An isoleucine in a loop of the target sits among the heavy-chain loops of this antibody Fv, part of a site that also takes in a helix and a leucine-rich strand. The target is a DUF2922 domain-containing protein from Staphylococcus auricularis. All structures and binding effects here are computed, not measured.

Target sequence: MNQTLELIFTDHTNKQIKLSLPNIITVPSETVVRDNMKALLDLDILRPTSGIPSRIHSAQLISKTTQTIFTYQPAHA

Starting Fv: VH: QVQLVQSGAEVKKPGSSVKVSCKASGGTFGKHLISWVRQAPGQGLEWMGGIVPKVDLPNYAQKFQGRVTITADESTSTAYMELSSLRSEDTAVYYCARGEGLQSALDFWGQGTLVTVSS VL: DIQMTQSPSSLSASVGDRVTITCRASQSISSYLNWYQQKPGKAPKLLIYAASKLQSGVPSRFSGSGSGTDFTLTISSLQPEDFATYYCQQYDEFPLTFGQGTKVEIK

Backbone model:
């Protein structure tokens, strides 16, 4: 099962900027995630279309599941 | 001035592993996304994964997850791609490529490494 | 994953022709699109980045346009050295993905 690691930064106006890393099998520790988010900021290599990230905000591990509640059934003949 | 020089062609048996190197020169190494892209004979380009050497969060395409490992060694300015459990359909030319930073075009490419998987 | 679909898969053209290749993304990628040229036995070469910006050293007969989901590479007057395979590639999100390629052949 693959998960997505979402790294959330903010710019100087507190607008959120997201970097998504899909297909994660092994969840990194908080320390690893924080250290690498700091490295991303310090290296100044994040160039989103909006805002310039300046601060670490949060990180989330996203898993998606689907449960079908109902599906259209044609009338029984 | 940036040049990417890859290791030589390899012939491998099914079930084995291959590790291809990509040595960078002529610029900074640690802050640029190094991508691995393969091309089977007569087919298109396929991104396998990438790493920023100073950011220990490599990312892989779903198709290769579990079989590919991408690493980098800053002391030698060399990136590596290892593909395990080789099959005949893994026969391809493997390229390393990089751009500036994380979200950029791949403007520097290695010469390619032919990996042939046959019994 | 963002799927990139190129059209046509191949085309034949004469020197001097205007050639248009399209690329469609399965979701908006803003302008995060590159175009590459590849000749047989060689690594791809970057032509256009950010949908419309010409890479240094690339002739001005190459141009790119589009944003969102629909993108176009145009060669205004095809030259003998332009017979190659062309790929689009999105870099808006991981995994990075390429179109399947468009082969431009001599008519």
């Amino acid at each position: 099962m693959n998960q997505t690691l979402e790294l959330i930064f903010t710019d100087h106006t507190n607008k959120q900027i997201k970097l998504s890393l899909p297909n994660i099998i092994t969840v990194p520790s908080e320390t690893v995630v924080r250290d690498n988010m700091k490295a991303l900021l310090d290296l100044d290599i994040l160039r989103p279309t909006s805002g310039i990230p300046s601060r670490i905000h949060s990180a989330q591990l996203i898993s998606k599941t689907t449960q079908t509640i109902f599906t259209y059934q044609p009338a029984h003949a | 001035q940036v040049q990417l020089v890859q290791s030589g062609a390899e012939v491998k048996k099914p079930g084995s592993s291959v590790k291809v190197s990509c040595k960078a020169s002529g610029g900074t190494f640690g802050k640029h996304l190094i991508s691995w892209v393969r091309q089977a004979p007569g087919q298109g380009l396929e991104w396998m994964g990438g790493i920023v050497p100073k950011v220990d969060l490599p990312n892989y395409a779903q198709k290769f997850q579990g079989r590919v490992t991408i690493t980098a060694d800053e002391s030698t300015s060399t990136a590596y791609m290892e593909l395990s459990s080789l099959r005949s359909e893994d026969t391809a030319v493997y390229y390393c490529a990089r751009g500036e930073g994380l979200q950029s075009a791949l403007d520097f490419w290695g010469q390619g490494t032919l990996v042939t998987v046959s019994s | 994953d963002i799927q990139m679909t190129q059209s046509p898969s191949s085309l034949s053209a004469s020197v001097g022709d205007r050639v248009t290749i399209t690329c469609r993304a399965s979701q908006s990628i803003s302008s995060y699109l590159n175009w590459y040229q590849q000749k047989p036995g060689k690594a791809p070469k970057l032509l256009i980045y950010a949908a419309s910006k010409l890479q240094s050293g690339v002739p001005s007969r190459f141009s790119g346009s589009g944003s969102g989901t629909d993108f176009t590479l145009t060669i205004s007057s095809l030259q003998p050295e332009d017979f190659a395979t062309y790929y689009c590639q999105q870099y808006d999100e991981f995994p990075l993905t390429f179109g399947q390629g468009t082969k431009v052949e001599i008519k």

Numbering runs sequentially along each chain, without an antibody scheme. Binder residues are labelled heavy or light, and unlabelled ones belong to the target. Initially, heavy Val52 and heavy Leu102 flank that isoleucine, Ile45. CDR-H2 lies along the helix at Asn36, Leu40 and Leu43, while light Phe94 covers the strand at Leu19, Leu21 and Pro22. Each mutant is compared with the parent sequence, meaning the best design so far.

## Heavy 101

Heavy Gly101 to Val, placed in CDR-H3, shifts predicted binding very unfavorably. The glycine only grazes Ile45, and the mutant cannot be positioned reliably on the target. Valine branches next to the backbone, which may restrict a conformation this loop needs.

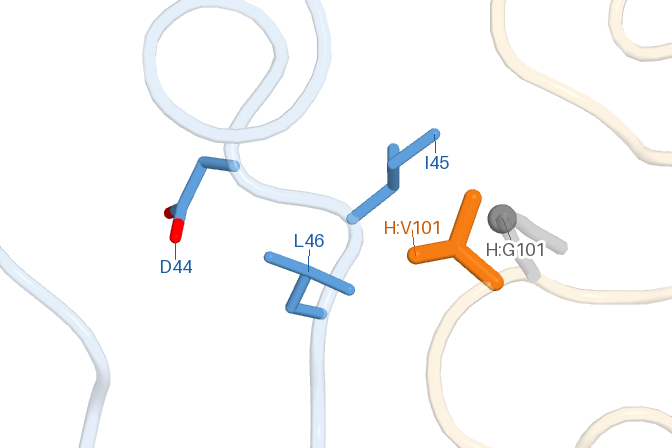
Heavy Gly101 to Val is overlaid on the parent pose near Asp44, Ile45 and Leu46, with the old side chain gray, the new one orange and target residues blue. Each close-up shows one of several predicted models, with close polar atoms joined by dashes; the text follows the consensus of the predictions, so the two can differ.

## Light 94

In the screen, light Phe94 to Leu in CDR-L3 is predicted to weaken binding sharply. The ring had spanned Leu19, Leu21 and Pro22, and with leucine no dependable binding mode emerges. Being hydrophobic is apparently not enough, and this strand may need a broad, flat face.

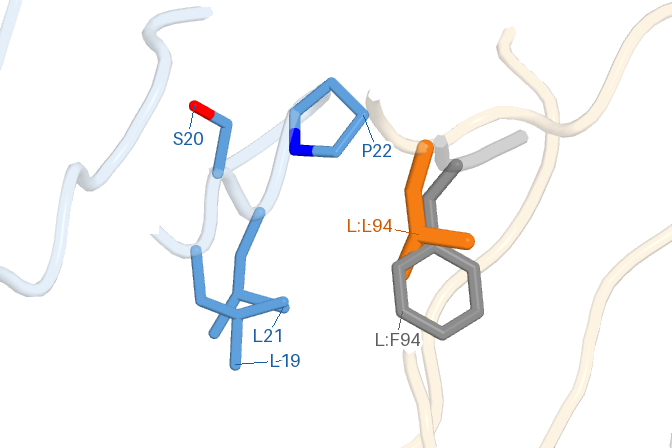
Light Phe94 to Leu is shown beside Leu19, Ser20, Leu21 and Pro22.

## Light 32

The computed outcome of light Tyr32 to Met in CDR-L1 is an improvement. Tyrosine hydrogen-bonds to the Arg47 backbone and leans on Thr49, whereas methionine just brushes Thr49. The contacts do not explain the gain, but that bond is evidently dispensable. Light Met32 joins the parent sequence.

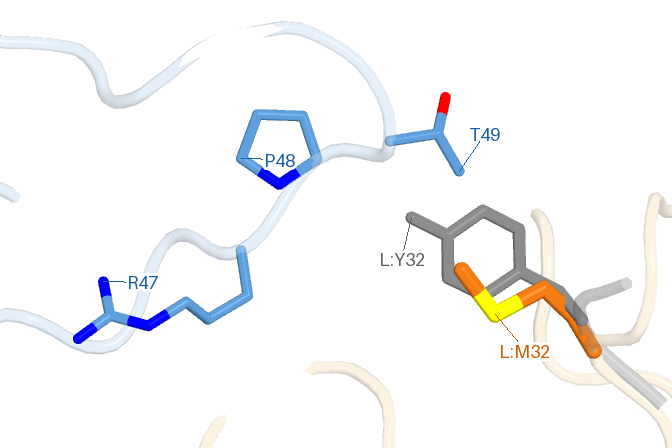
Light Tyr32 to Met is shown near Arg47, Pro48 and Thr49.

## Heavy 55 and 101

Heavy Val55 to Ile in CDR-H2, with heavy Gly101 to Val, moves modelled binding far in the unfavorable direction. The parent's heavy Val55 rests against Asn36 and Leu40, but the mutant's placement is too uncertain to read. Valine at heavy 101 has already done this alone, so we learn little about the isoleucine.

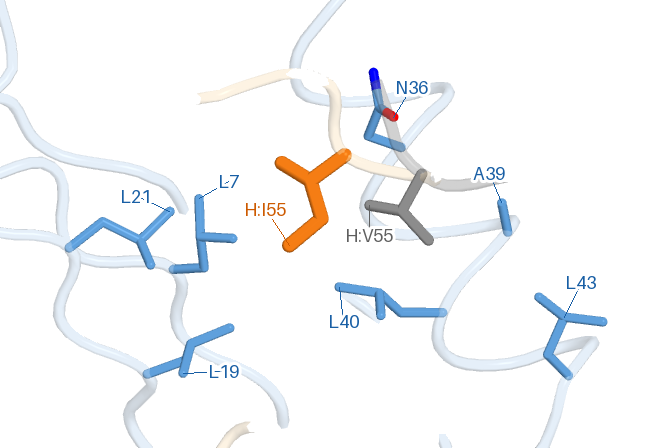
Heavy Val55 to Ile is shown with Asn36, Ala39, Leu40 and Leu43.

## Heavy 102 and light 95

Heavy Leu102 to Ile in CDR-H3, with light Pro95 to Glu in CDR-L3, is predicted to weaken binding greatly. The isoleucine trades side-chain contact with Ile45 for a backbone hydrogen bond to it, and reaches Leu19. The glutamate sits closer against Pro22 and bonds to Asn23.

However, light Phe94 leaves Pro22 while gaining a backbone bond to Ser20, and heavy Asp56 loses its bond to Asn36. Removing the proline may reshape CDR-L3, though neither swap is isolated.

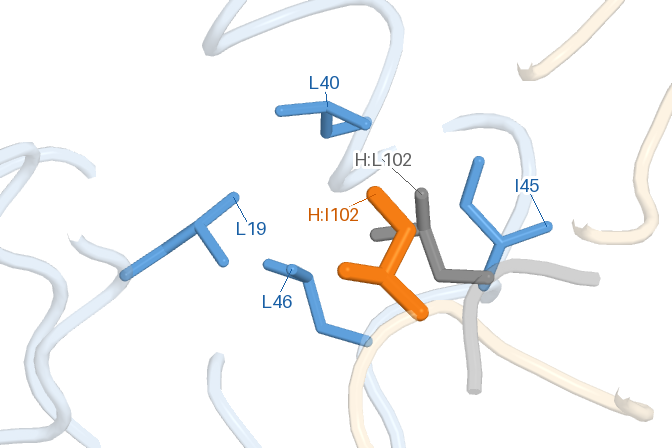
Heavy Leu102 to Ile is shown among Leu19, Leu40, Ile45 and Leu46.

## Heavy 101

For heavy Gly101 to Val alone, now alongside light Met32, the computed outcome is a large loss. Glycine's faint contact with Ile45 again gives way to an unresolved complex, so the light-chain change does not rescue this swap.

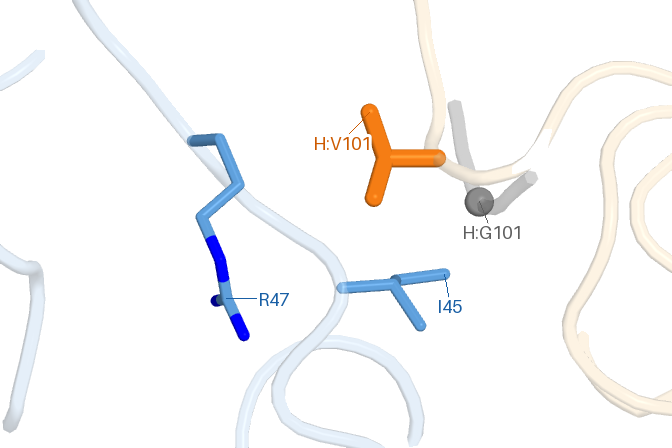
Heavy Gly101 to Val is shown near Ile45 and Arg47.

## Heavy 55, 56 and 105

Together, heavy Val55 to Ile, heavy Asp56 to Thr and heavy Ala105 to Pro shift predicted binding favorably. In CDR-H2, the larger isoleucine keeps Asn36 and Leu40 and extends along the helix to Ala39 and Leu43. Threonine retains the backbone hydrogen bond to Asn36 and adds a side-chain one.

Heavy 105, in CDR-H3, has no lasting target contact before or after, although nearby heavy Gln103 now meets Arg47. This mutant cannot divide the credit, and all three swaps are carried forward.

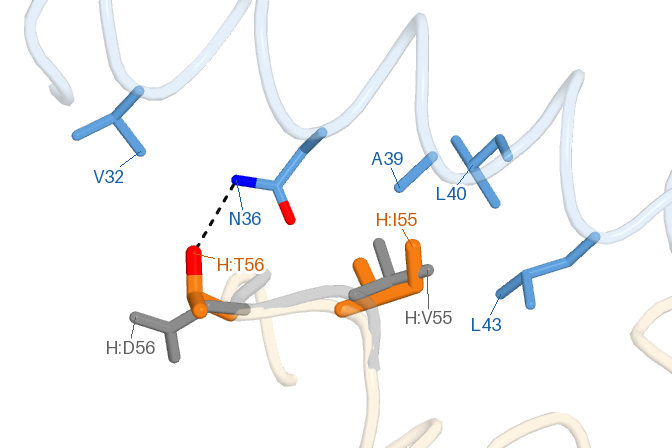
Heavy Val55 to Ile and heavy Asp56 to Thr are shown against Val32, Asn36, Ala39, Leu40 and Leu43.

## Heavy 57

The screen predicts that heavy Leu57 to Phe in CDR-H2 weakens binding. Leucine fits between Leu21, Pro28 and Asn36. The ring keeps Leu21 and Asn36 and reaches Leu5 and Val32, but lets go of Pro28. Shape seems to matter more here than added hydrophobic bulk.

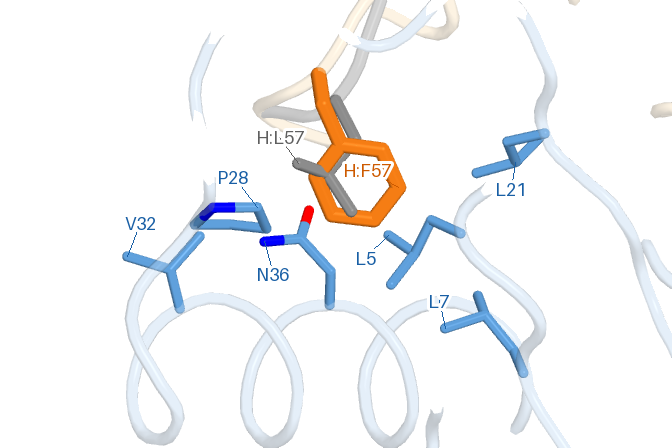
Heavy Leu57 to Phe is shown among Leu5, Leu21, Pro28, Val32 and Asn36.

## Heavy 56, 57 and 59

The modelled result of heavy Thr56 to Arg, heavy Leu57 to Phe and heavy Asn59 to Ile, all in CDR-H2, is a severe loss. No credible arrangement is found. The swaps remove the hydroxyl that bonds to Asn36 and the amide that bonds to the Pro22 backbone, and add a ring already disfavored alone. Any of these could contribute.

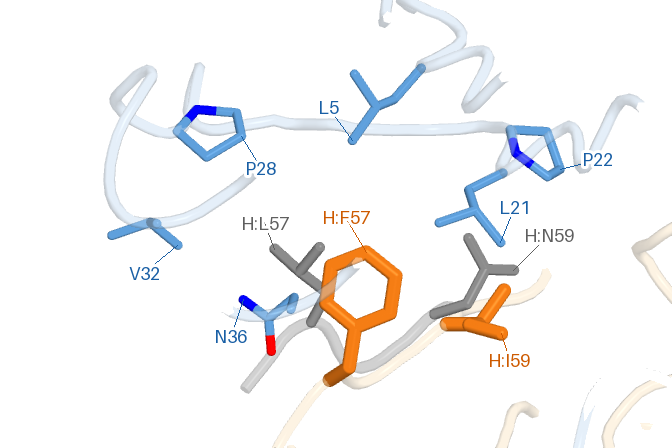
Heavy Leu57 to Phe and heavy Asn59 to Ile are shown near Leu21, Pro22, Pro28 and Asn36.

## Heavy 57 and 59

Heavy Leu57 to Val with heavy Asn59 to Asp turns predicted binding strongly for the worse. The pose is uncertain, so any reason is an inference. Valine may be too short to bridge Leu21, Pro28 and Asn36, and aspartate cannot donate a hydrogen bond to the Pro22 carbonyl as asparagine can.

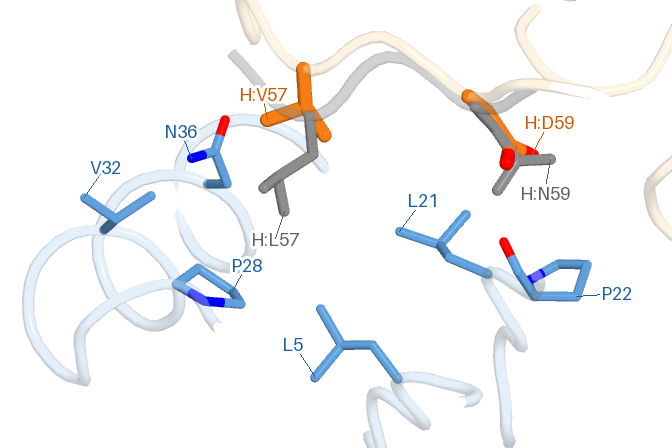
Heavy Leu57 to Val and heavy Asn59 to Asp are overlaid on the parent pose near Leu21, Pro22, Pro28 and Asn36.

## Heavy 54 and 57

Heavy Lys54 to Tyr with heavy Leu57 to Phe is predicted to weaken binding substantially. The parent's lysine lies against Leu43, but this mutant, with both rings in CDR-H2, finds no settled position. The drop exceeds that of the phenylalanine alone, suggesting that tyrosine adds a cost, at least in this pairing.

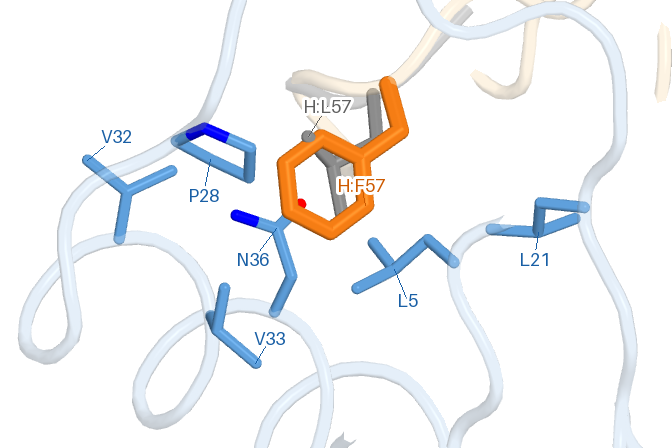
Heavy Leu57 to Phe is shown with Leu5, Leu21, Pro28, Val32, Val33 and Asn36.

## Heavy 56

Returning heavy Thr56 to Asp gives a computed loss in engagement. The backbone hydrogen bond to Asn36 survives, while the side-chain bond disappears. This isolates one of the swaps adopted earlier and suggests that a small, neutral hydroxyl suits Asn36 better than a carboxylate.

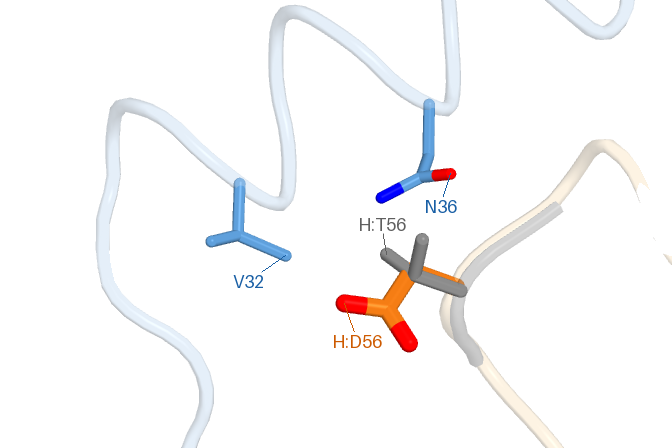
Heavy Thr56 to Asp is shown beside Val32 and Asn36.

## Light 94

Light Phe94 to Tyr, introduced into the parent sequence, shifts modelled binding very unfavorably. The ring holds Pro22 but loses Leu21, and heavy Gln103 loses a hydrogen bond to the Arg47 backbone. The hydroxyl probably sits poorly on this nonpolar patch. Taken with the leucine result, the position appears to want a ring with no polar tip.

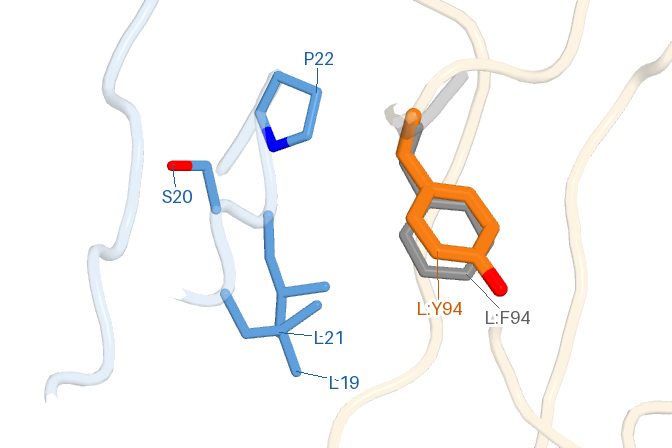
Light Phe94 to Tyr is shown against Leu19, Ser20, Leu21 and Pro22.

## Heavy 101 and 102

In the screen, heavy Gly101 to Phe with heavy Leu102 to Val is predicted to strengthen binding. Where glycine hardly reached Ile45, the ring lies against Ile45 and Arg47. The valine keeps Ile45, adds Leu46 and forms a backbone-to-backbone hydrogen bond with Ile45. Light Asp92 gains a bond to Thr49 and light Phe94 regains Leu19, while heavy Ile55 slips off Leu43 and light Met32 eases away from Thr49.

So heavy 101 can take a large side chain, at least beside a smaller neighbor. Valine's trouble there may be its branching, or the leucine that was next to it. Both swaps enter the parent sequence, with the credit shared.

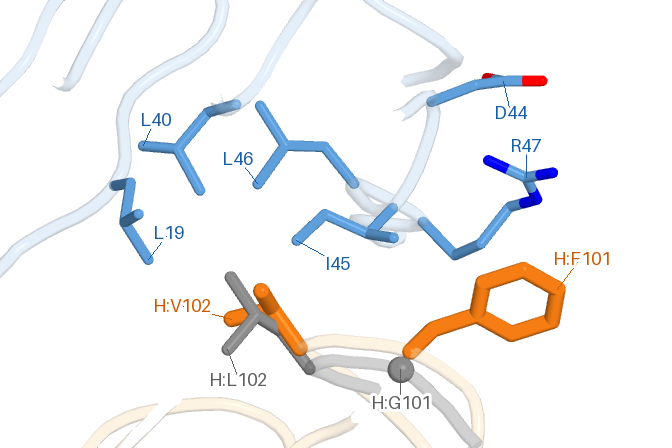
Heavy Gly101 to Phe and heavy Leu102 to Val are shown with Leu19, Ile45, Leu46 and Arg47.

## Heavy 55 and 56

The predicted outcome of heavy Ile55 to Leu with heavy Thr56 to Asp is a large loss. Leucine meets the same Asn36, Ala39 and Leu40, while aspartate again forfeits the side-chain bond to Asn36. Farther away, heavy Gln103 abandons Arg47 and Pro48, and both it and heavy Val102 meet Leu19. That rearrangement may be why the cost exceeds that of aspartate alone in an earlier parent.

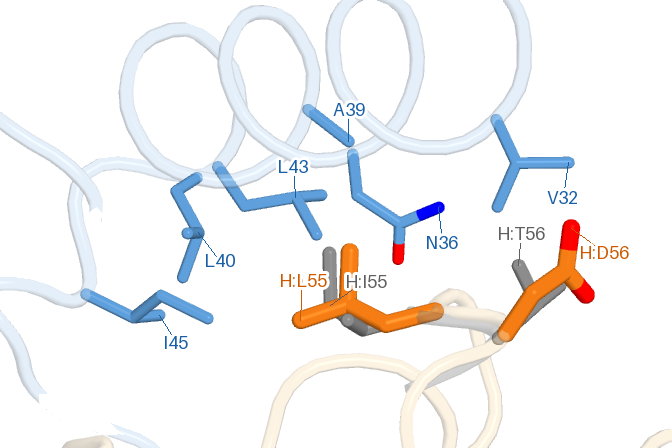
Heavy Ile55 to Leu and heavy Thr56 to Asp are shown along Asn36, Ala39, Leu40 and Leu43.

## Heavy 57, heavy 59 and light 32

Combining heavy Leu57 to His, heavy Asn59 to Asp and light Met32 to Phe shifts computed binding steeply downward. The complex is too poorly defined to assign contacts. Histidine brings polarity to the spot between Leu21 and Pro28, aspartate removes the donor for Pro22, and phenylalanine replaces a methionine that only skims Arg47 and Thr49. Their effects cannot be separated.

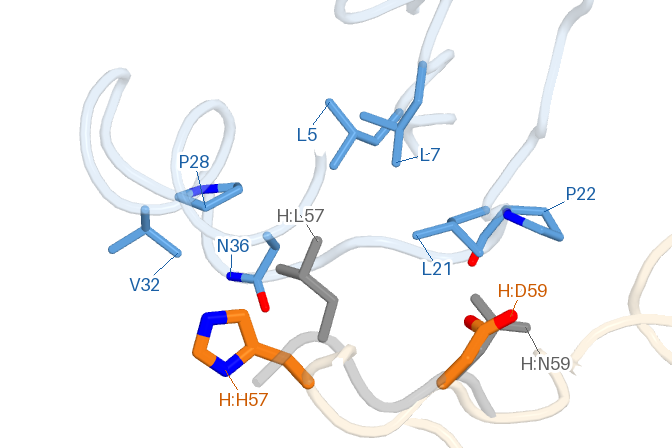
Heavy Leu57 to His and heavy Asn59 to Asp are overlaid on the parent pose near Leu21, Pro22, Pro28 and Asn36.

## Heavy 57 and 100

Heavy Leu57 to Met with heavy Glu100 to Val in CDR-H3 is predicted to weaken binding markedly. Methionine keeps Asn36 but misses Leu21 and Pro28, and heavy 100 remains at the fringe of Ile45. Contacts from heavy Lys31 to Ile45, light Asp92 to Thr49 and light Phe94 to Leu19 also go, although heavy Ile55 recovers Leu43 and light Met32 recovers Thr49. Losing leucine's fit is a plausible cause, but the valine may contribute.

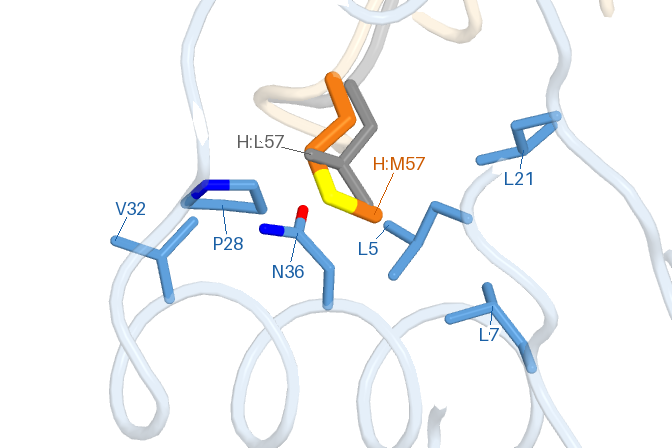
Heavy Leu57 to Met is shown among Leu5, Leu21, Pro28, Val32 and Asn36.

## Heavy 52, heavy 59 and light 30

For heavy Val52 to Ile and heavy Asn59 to Leu in CDR-H2, with light Ser30 to Thr in CDR-L1, the modelled outcome is a loss. Heavy 52 still touches Ile45, and light 30 stays marginal to Thr49. Leucine exchanges the Pro22 hydrogen bond for nonpolar contact with Leu21, and heavy Gln103 releases Arg47 and Pro48. New contacts elsewhere with Leu19, Asn23 and Thr49 apparently do not compensate.

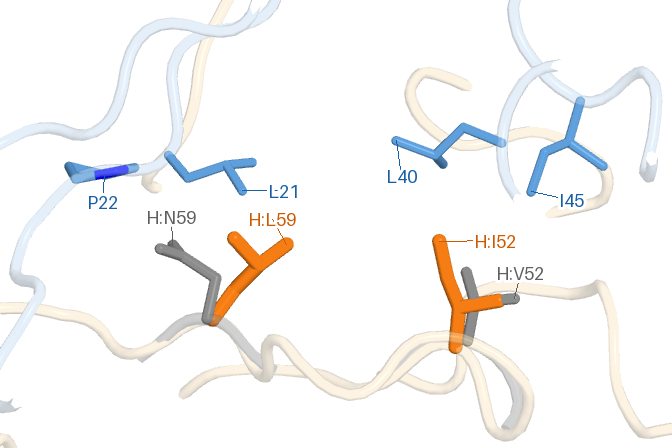
Heavy Val52 to Ile and heavy Asn59 to Leu are shown with Leu21, Pro22, Leu40 and Ile45.

## What the target wants

The best design overall carries heavy Ile55, Thr56, Phe101, Val102 and Pro105, with light Met32. It is predicted to bind far better than the starting Fv, and its interface is modelled with confidence.

Final Fv: VH: QVQLVQSGAEVKKPGSSVKVSCKASGGTFGKHLISWVRQAPGQGLEWMGGIVPKITLPNYAQKFQGRVTITADESTSTAYMELSSLRSEDTAVYYCARGEFVQSPLDFWGQGTLVTVSS VL: DIQMTQSPSSLSASVGDRVTITCRASQSISSMLNWYQQKPGKAPKLLIYAASKLQSGVPSRFSGSGSGTDFTLTISSLQPEDFATYYCQQYDEFPLTFGQGTKVEIK

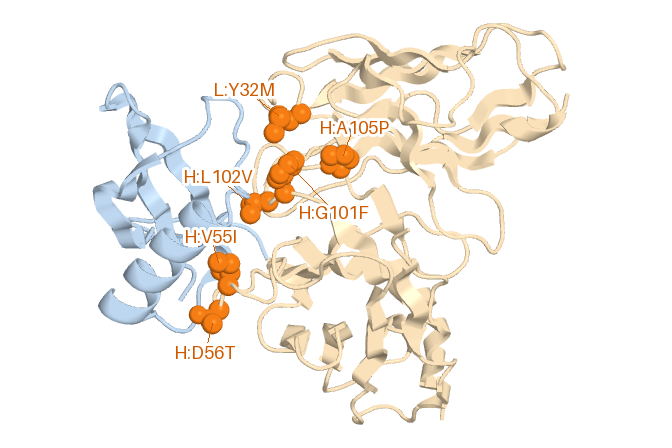
The final complex is shown with the target pale blue, the binder pale orange and the side chains that differ from the start as orange spheres.

Around Ile45, the predictions favor nonpolar cover from heavy Val52 and the pair of heavy Phe101 and Val102, with backbone bonding to the loop. Heavy Gln103 holds Arg47 and Pro48, and several poorer mutants loosen that grip. Along the helix, they favor a branched hydrophobe such as heavy Ile55, and a hydroxyl at heavy 56 for Asn36.

On the strand, they favor phenylalanine at light 94, leucine at heavy 57 to bridge Leu21 and Pro28, and a hydrogen-bond donor at heavy 59 for the Pro22 backbone, although heavy 59 is never changed alone. Heavy framework residues Tyr60, Gln62 and Gln65 add untested polar contacts with Asn23 and Asn2. At the edge of the site, light 32 does better as methionine than as tyrosine.

The predictions argue against valine at heavy 101 beside heavy Leu102, leucine or tyrosine at light 94, aspartate at heavy 56 and phenylalanine at heavy 57. New contacts are a poor guide when they displace those that already fit.